Target, beta-ureidopropionase from Bacillales: MQEQKLKINAERLKETIEKFADFGRTEKNGVTRLSLSNEDIGARDYLVSCCKELGMSIKVDDVANVYATMAGSEDRPPLVMGSHLDTVKKGGRFDGVLGVIAALEVARTLHDHRIQPKIPFMLVDFTNEEGARFDPAMMCSGIISGKFERAQMLQSMDSQGMTLERHWRRAVMRAMRPIDYRKRPLIWKCILNRGRCSRVKHVRSALLRASSAW

Starting design, a 64-residue minibinder: SKFLKIYQKLISQVKQELKKFFIEEIKKLIKDNDDDDEEIIEIAIIILELLFSSSVFVYVFEMN

The predicted pose of the binder on its target:
Amino acid sequence: MQEQKLKINAERLKETIEKFADFGRTEKNGVTRLSLSNEDIGARDYLVSCCKELGMSIKVDDVANVYATMAGSEDRPPLVMGSHLDTVKKGGRFDGVLGVIAALEVARTLHDHRIQPKIPFMLVDFTNEEGARFDPAMMCSGIISGKFERAQMLQSMDSQGMTLERHWRRAVMRAMRPIDYRKRPLIWKCILNRGRCSRVKHVRSALLRASSAW
Amino acid sequence: SKFLKIYQKLISQVKQELKKFFIEEIKKLIKDNDDDDEEIIEIAIIILELLFSSSVFVYVFEMN
């Protein structure tokens, strides 16, 4: 019965696309939103506010990945959905952000209908997936999957010689947030605990394979 | 499979609406009387499918 009446809000989806485009909008309807730029931080703040309105719990890790979780009725690993907010210079207003916006609409529709599925839902925003500001591309999803070393990625420099770590620390201080980015949330610890938890291993395998989904 | 049905339904609806939106946006960029309209829209659909598969990440952990 619930499934027959369950519909996403198409107008809200369109409005959300345009709202995210406002963070870094360029001429000809393009977007420049480099990783951890003011535009990216603004888009992240907007995303977090949207998720909090839905009662989702927010976790941010030490490489700035954002995880927003809507609890399921059972204690199970979540369905993970999302993408990234960063763009190339003068990029399209859809690439990457589309996955984040899609995940947000899924969460919003569940919230609108007061549906709590058995499996929790997790929205994710990965840092520096385009590789436009820092090298390599897929940086922070690669850290989670074990492809890249976290310490090395934190020392990746932009064209001005500033590291990812310096930009993230600066963004935290500017936002006046009491965030200890060195603390790891429970989800973070479970995901990254190699060899001790089958969930960590499965998450890594899944993240490496996710680029071929659908 | 049963407990993923709601997610599959919602994700499918989002994908369908994004397709409609992308087609509408592409049509705004081309003239109504352009002889290439049909071909450009078909190419845009192919680009949309590639964009969706590369930009929309979905992962499900193994179920008991």

In the starting model, the binder's first helix lay along a largely hydrophobic target surface that included L13, F94, L98, V106 and I119. The end of its second helix met the target loop at D95 and G96, and a short strand, binder residues 57 to 59, paired with the target strand running from V80 to G82. Nothing here was measured: the structures were predicted, and every effect on binding was judged from a model's scoring of the interface.

## Step 1: V58S

V58S, in the binder's strand, was computed to be unfavorable. Valine had rested against target L79 and M81, whereas serine only grazed that strand, and the binder shifted. A small polar side chain probably covered this hydrophobic patch poorly.

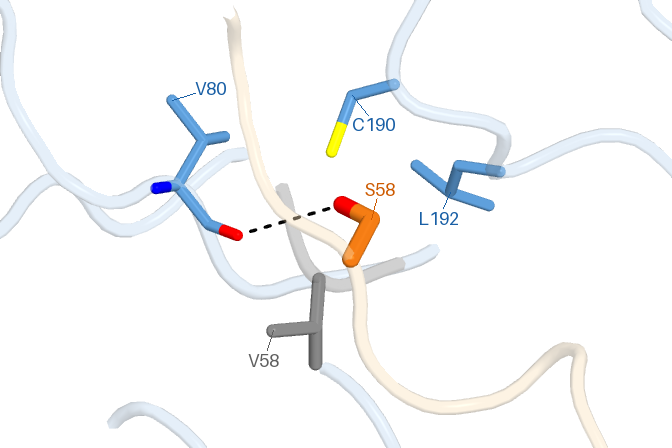
V58S near target V80, C190 and L192, with the old side chain in gray, the new one in orange and target residues in blue. These views use one predicted model apiece and draw its polar contacts as dashes; some don't hold up in repeat predictions, and the text doesn't count them.

## Step 2: Y7D

With Y7D in its first helix, the binder was predicted to bind far worse. Tyrosine had nestled among target L79, V106, P117, I119 and F121 and hydrogen-bonded to the I119 backbone. The variant could not be placed reliably, so its contacts were unknown, but burying a short, charged side chain in that nonpolar pocket would likely be costly.

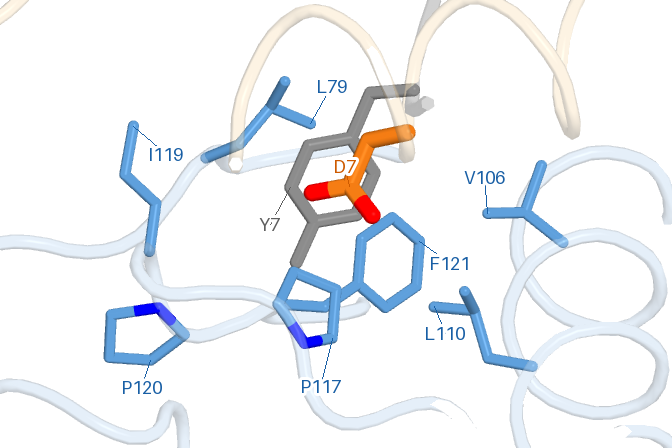
Y7D laid onto the earlier pose, among target L79, V106, I119 and F121.

## Step 3: E17W

E17W, also in the first helix, was inferior by the score. Glutamate had touched target I8 and A10; tryptophan spread over A10, L13, K14 and I17. The pose moved and binder L18 lost target L13, suggesting that the bulky ring disturbed existing packing.

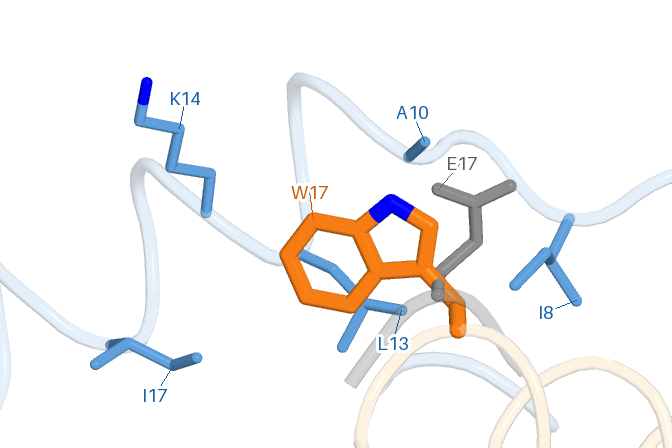
E17W beside target I8, A10, L13, K14 and I17.

## Step 4: F57Y

The strand replacement F57Y was predicted to stabilize the complex and became the current lead. Phenylalanine had contacted target V80, V124 and F126. In a shifted pose, tyrosine kept the backbone pairing with target G82, lay against G82, S83 and F126, and hydrogen-bonded to E129. Its hydroxyl plausibly suited the polar edge of this site, though new contacts from binder S55 and Y59 may also have helped.

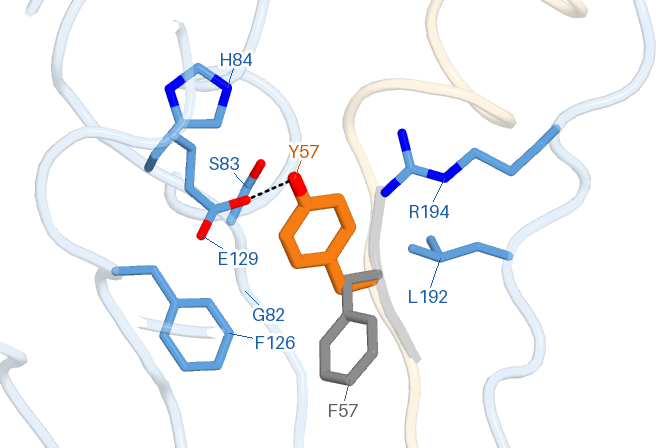
F57Y with target G82, S83, F126 and E129.

## Step 5: L29D/Y57W

L29D/Y57W was predicted to bind better, and both replacements were carried forward. In the first helix, L29 had made no lasting contact, while aspartate hydrogen-bonded to target S211 and W214. Tryptophan at 57 gave up the hydrogen bond to target E129 but extended its packing to H84, E129 and R194. Either the new polar contacts or the broader ring could have been responsible; this step did not separate them.

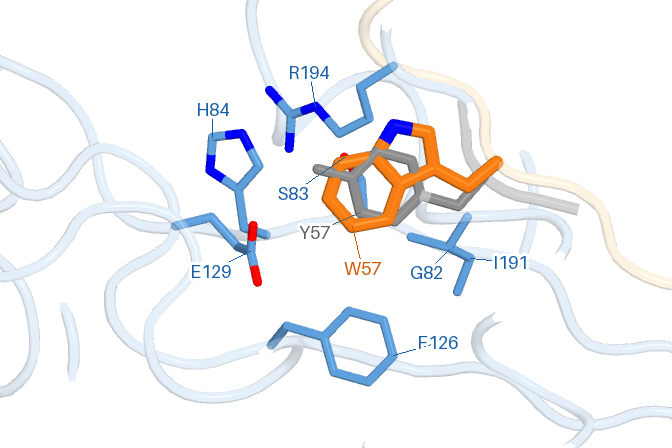
Y57W among target S83, H84, F126, E129 and R194.

## Step 6: L51M/S53E

The second-helix pair L51M/S53E was computed to be unfavorable against the current lead. Leucine had sat against target F94 and L98, whereas methionine met D95 instead. Position 53 had no consistent partner before or after. Lost hydrophobic packing was one possible cause, but the glutamate could not be ruled out.

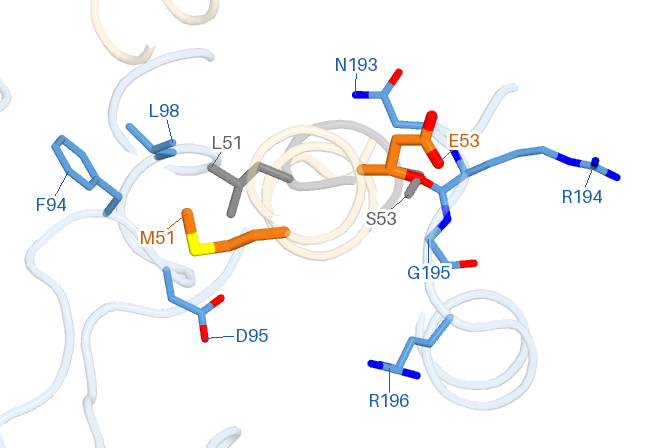
L51M/S53E with target F94, D95, L98, R194 and R196.

## Step 7: K9R/S55D

K9R/S55D was predicted to destabilize the complex severely. Position 9, in the first helix, only brushed the target with either side chain. S55, at the end of the second helix, had hydrogen-bonded to target D95. Aspartate kept the bonds to target S83, G96 and G99 but put a negative charge beside D95. Repulsion was the likelier explanation, although the replacements were not separated.

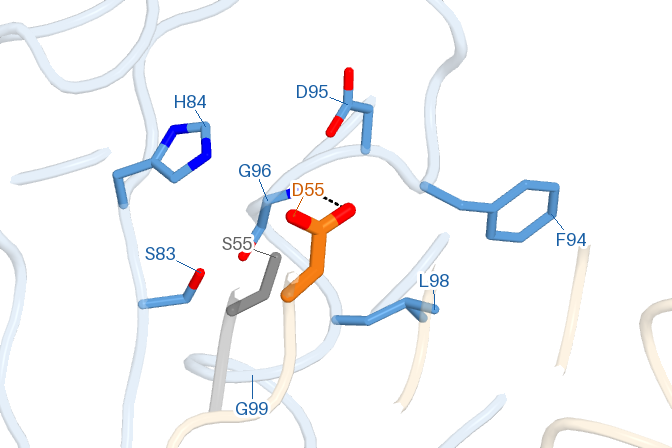
S55D beside target S83, D95, G96 and G99.

## Step 8: S54K/S55D

By the score, S54K/S55D was inferior to the current lead. Binder S54 had skimmed target D95, and lysine found no stable partner. D55 again sat close to the like charge of target D95. The penalty was smaller than in the previous step, perhaps because the neighboring lysine offset some charge, though no salt bridge appeared.

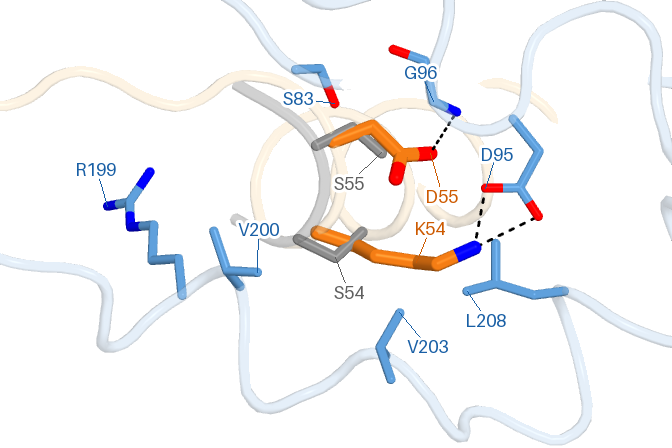
S54K/S55D with target S83, D95, G96 and V203.

## Step 9: F3A/S54K

F3A/S54K left predicted binding about the same and was not adopted. Near the start of the first helix, alanine retained phenylalanine's contacts with target K118 and I119 but lost R76. K54 again made no lasting contact. The ring at 3 thus seemed dispensable, and the apparent tolerance of K54 pointed toward D55 as the liability in step 8.

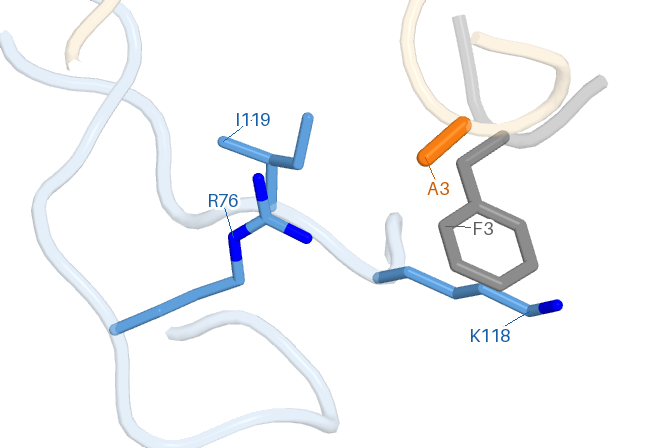
F3A near target R76, K118 and I119.

## Step 10: F3N/S55L

F3N/S55L was computed to be strongly unfavorable. Asparagine stayed against target K118 and I119 and added a hydrogen bond to the K118 backbone. Leucine lost serine's hydrogen bonds to target D95 and G96, and the binder moved. This polar loop probably had little use for a larger nonpolar group, though a contribution from N3 remained possible.

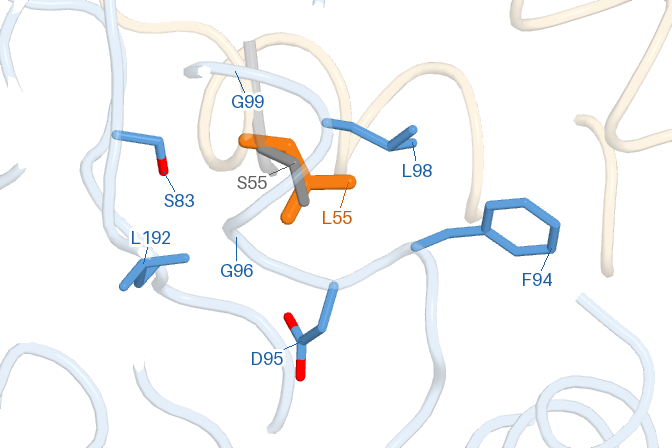
S55L among target S83, D95, G96 and G99.

## Step 11: Q8F

Q8F was roughly neutral by the score, so the current lead stayed. Neither side chain at this first-helix position engaged the target consistently, leaving the added ring little to contribute. Binder I6 lost contact with target L6, L110 and I115 at no evident cost, which made similar losses in other steps a weak explanation for their outcomes.

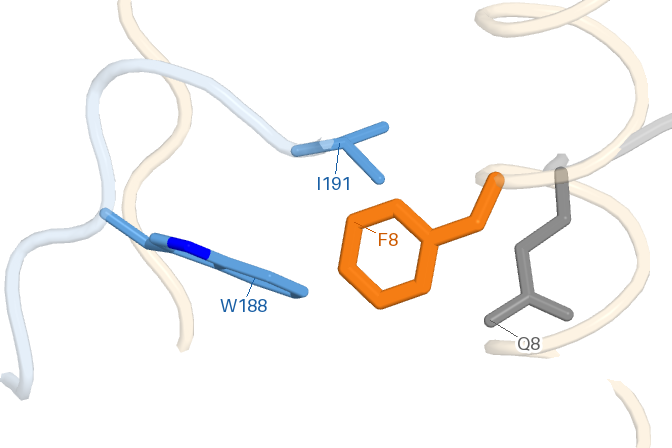
Q8F shown with target W188 and I191.

## Step 12: W57Y

The reversal W57Y was predicted to bind worse. Tyrosine regained its hydrogen bond to target E129 but lacked tryptophan's packing against H84, E129 and R194. Because binder D29 was retained, this comparison isolated position 57: broad aromatic coverage appeared to be worth more than the hydroxyl's bond. It did not establish whether D29 helped.

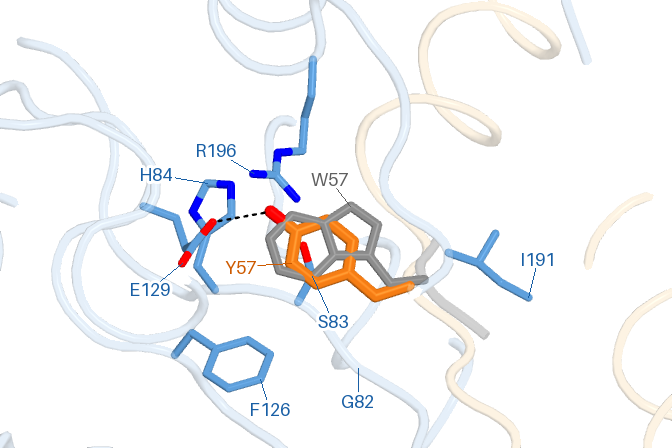
W57Y with target G82, H84, F126 and E129.

## Step 13: L18M

L18M, in the middle of the first helix, was far inferior by the score. Methionine kept leucine's contacts with target L13 and L98 and also reached I101 and A102, so the contacts did not explain the large drop. Branched leucine may have fitted better than the longer, more flexible chain.

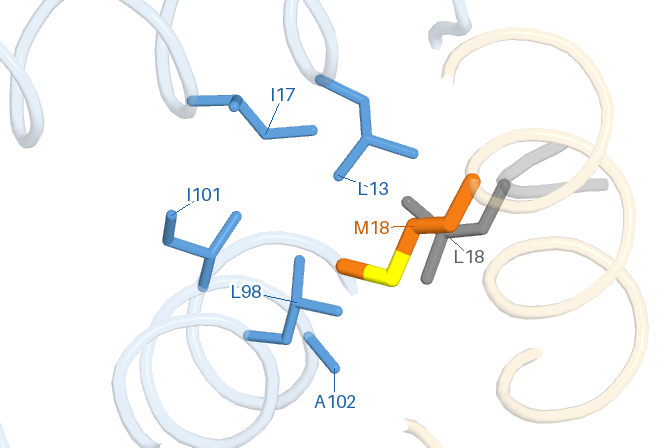
L18M among target L13, L98, I101 and A102.

## Step 14: S53A

S53A was predicted to destabilize the complex. Serine had no regular target partner, and alanine came only into glancing contact with target L208. However, the pose changed, and binder F22, E25 and I26 all lost target W214. Serine may have acted indirectly, by supporting the shape of the binder near the end of its second helix.

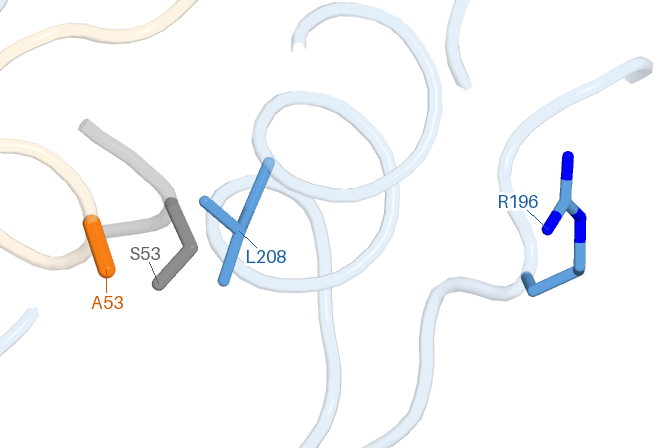
S53A shown with target R196 and L208.

## Step 15: W57E/M63P

Much worse binding was predicted for W57E/M63P. Glutamate preserved the backbone pairing with target G82, but shed the ring's packing and brought a like charge near target E129. In the binder's tail, proline kept methionine's contact with target R76 and lost I119. The changes at 57 offered the more persuasive explanation, without excluding an effect of proline.

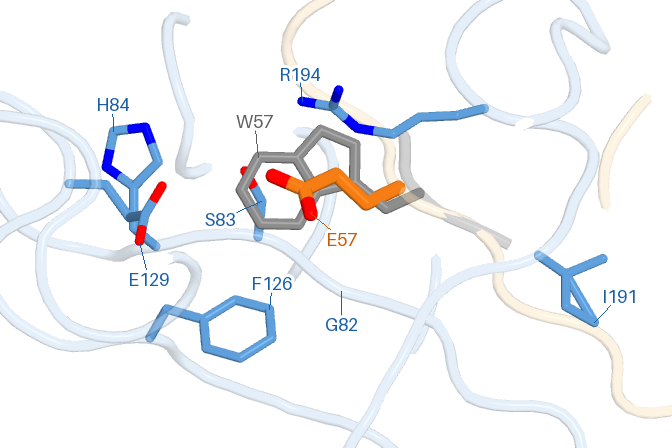
W57E near target G82, F126, E129 and R194.

## Step 16: S53E

On its own, S53E was computed to be unfavorable. Unlike serine, the new residue hydrogen-bonded through its backbone to target R194, yet binder I26 and D29 lost their contacts with target W214. As with alanine, the cost seemed indirect. The result also meant that the loss in step 6 could not be assigned to L51M.

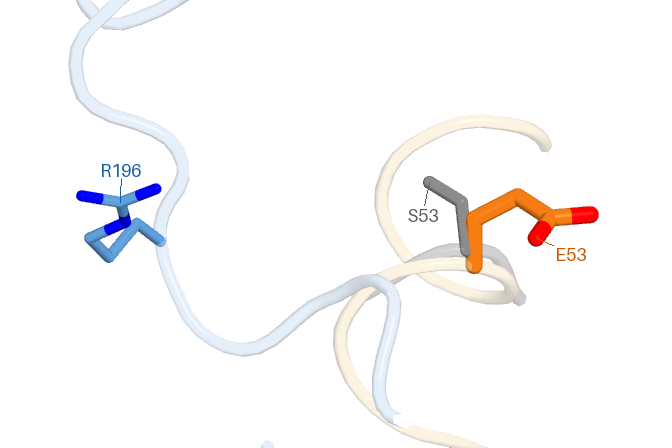
S53E shown with target R196.

## Step 17: Y7V/D29L

Y7V/D29L was predicted to bind worse than the current lead. In an altered pose, valine still touched target L79 and V106 but lost L110, P117, F121 and the hydrogen bond to the I119 backbone. Leucine at 29 gave up the hydrogen bonds to target S211 and W214. Either loss could have mattered. Valine's nonpolar character may explain why the penalty was milder than for Y7D, although the parent designs differed.

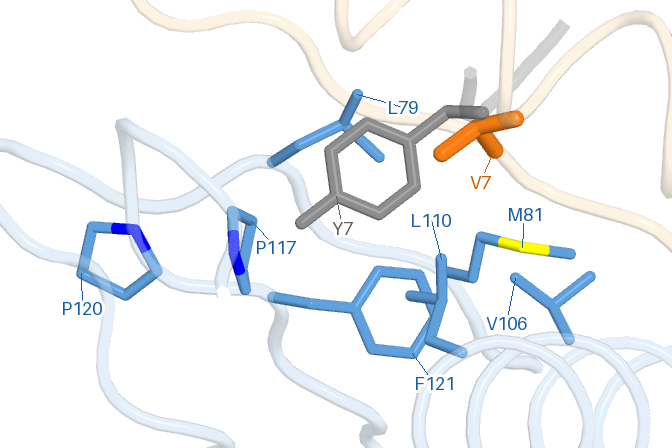
Y7V among target L79, V106, L110, P117 and F121.

## Step 18: I26V

I26V, in the first helix, came out inferior by the score. Isoleucine had leaned on target W214, while valine, one carbon smaller, held no lasting contact. The extra reach was probably needed to meet the target's ring.

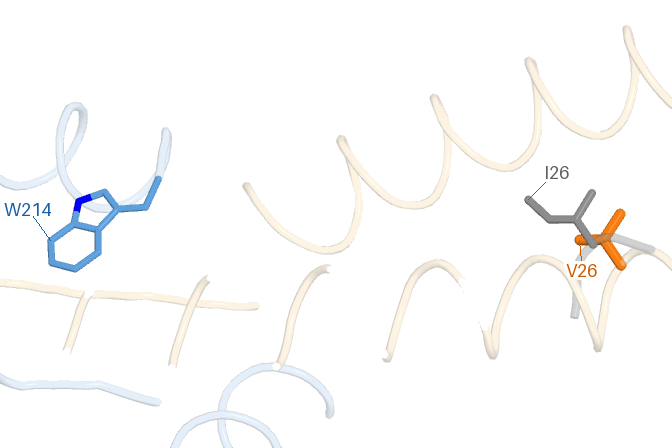
I26V beside target W214.

## The final design and the target's preferences

The best design was that of step 5, which differed from the start by L29D/F57W. It was predicted to bind far better than the starting design, and its interface was modelled with confidence.

Final design: SKFLKIYQKLISQVKQELKKFFIEEIKKDIKDNDDDDEEIIEIAIIILELLFSSSVWVYVFEMN

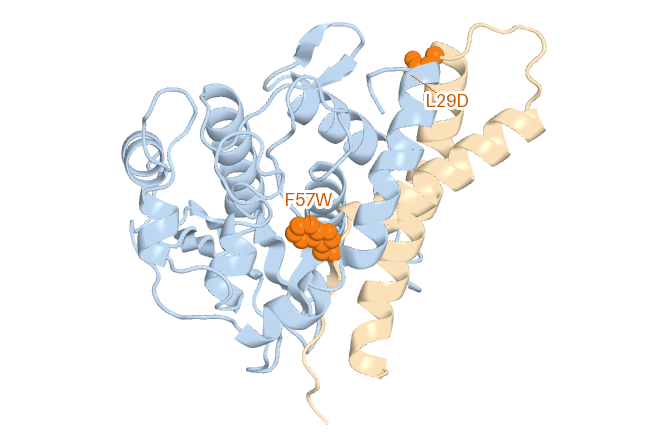
The whole final complex, with the target in pale blue, the binder in pale orange and the side chains of L29D/F57W as orange spheres.

Along the binder's first helix, the predictions favored well-fitted hydrophobic side chains: tyrosine at 7 to fill the pocket around target V106 and F121 and bond to the I119 backbone, leucine at 18 against target L13 and L98, and isoleucine at 26 to reach target W214. Aspartate at 29 supplied hydrogen bonds nearby, though its own benefit was never isolated. Binder positions 3 and 8 appeared more permissive.

In the binder's strand, the predictions favored backbone pairing supported by a broad aromatic at 57, with tryptophan ahead of tyrosine and tyrosine ahead of phenylalanine, and by nonpolar valine at 58. Just before the strand, serine was preferred at 53 and apparently at 55, where a small hydrogen-bond donor suited target D95 and G96.

The changes to avoid, by these computations, were acidic side chains beside target D95 or E129, small polar residues on hydrophobic patches, and added bulk at binder positions 17 and 55. Even conservative replacements at 18 and 26 were disfavored, and touching more of the target did not by itself improve predicted binding.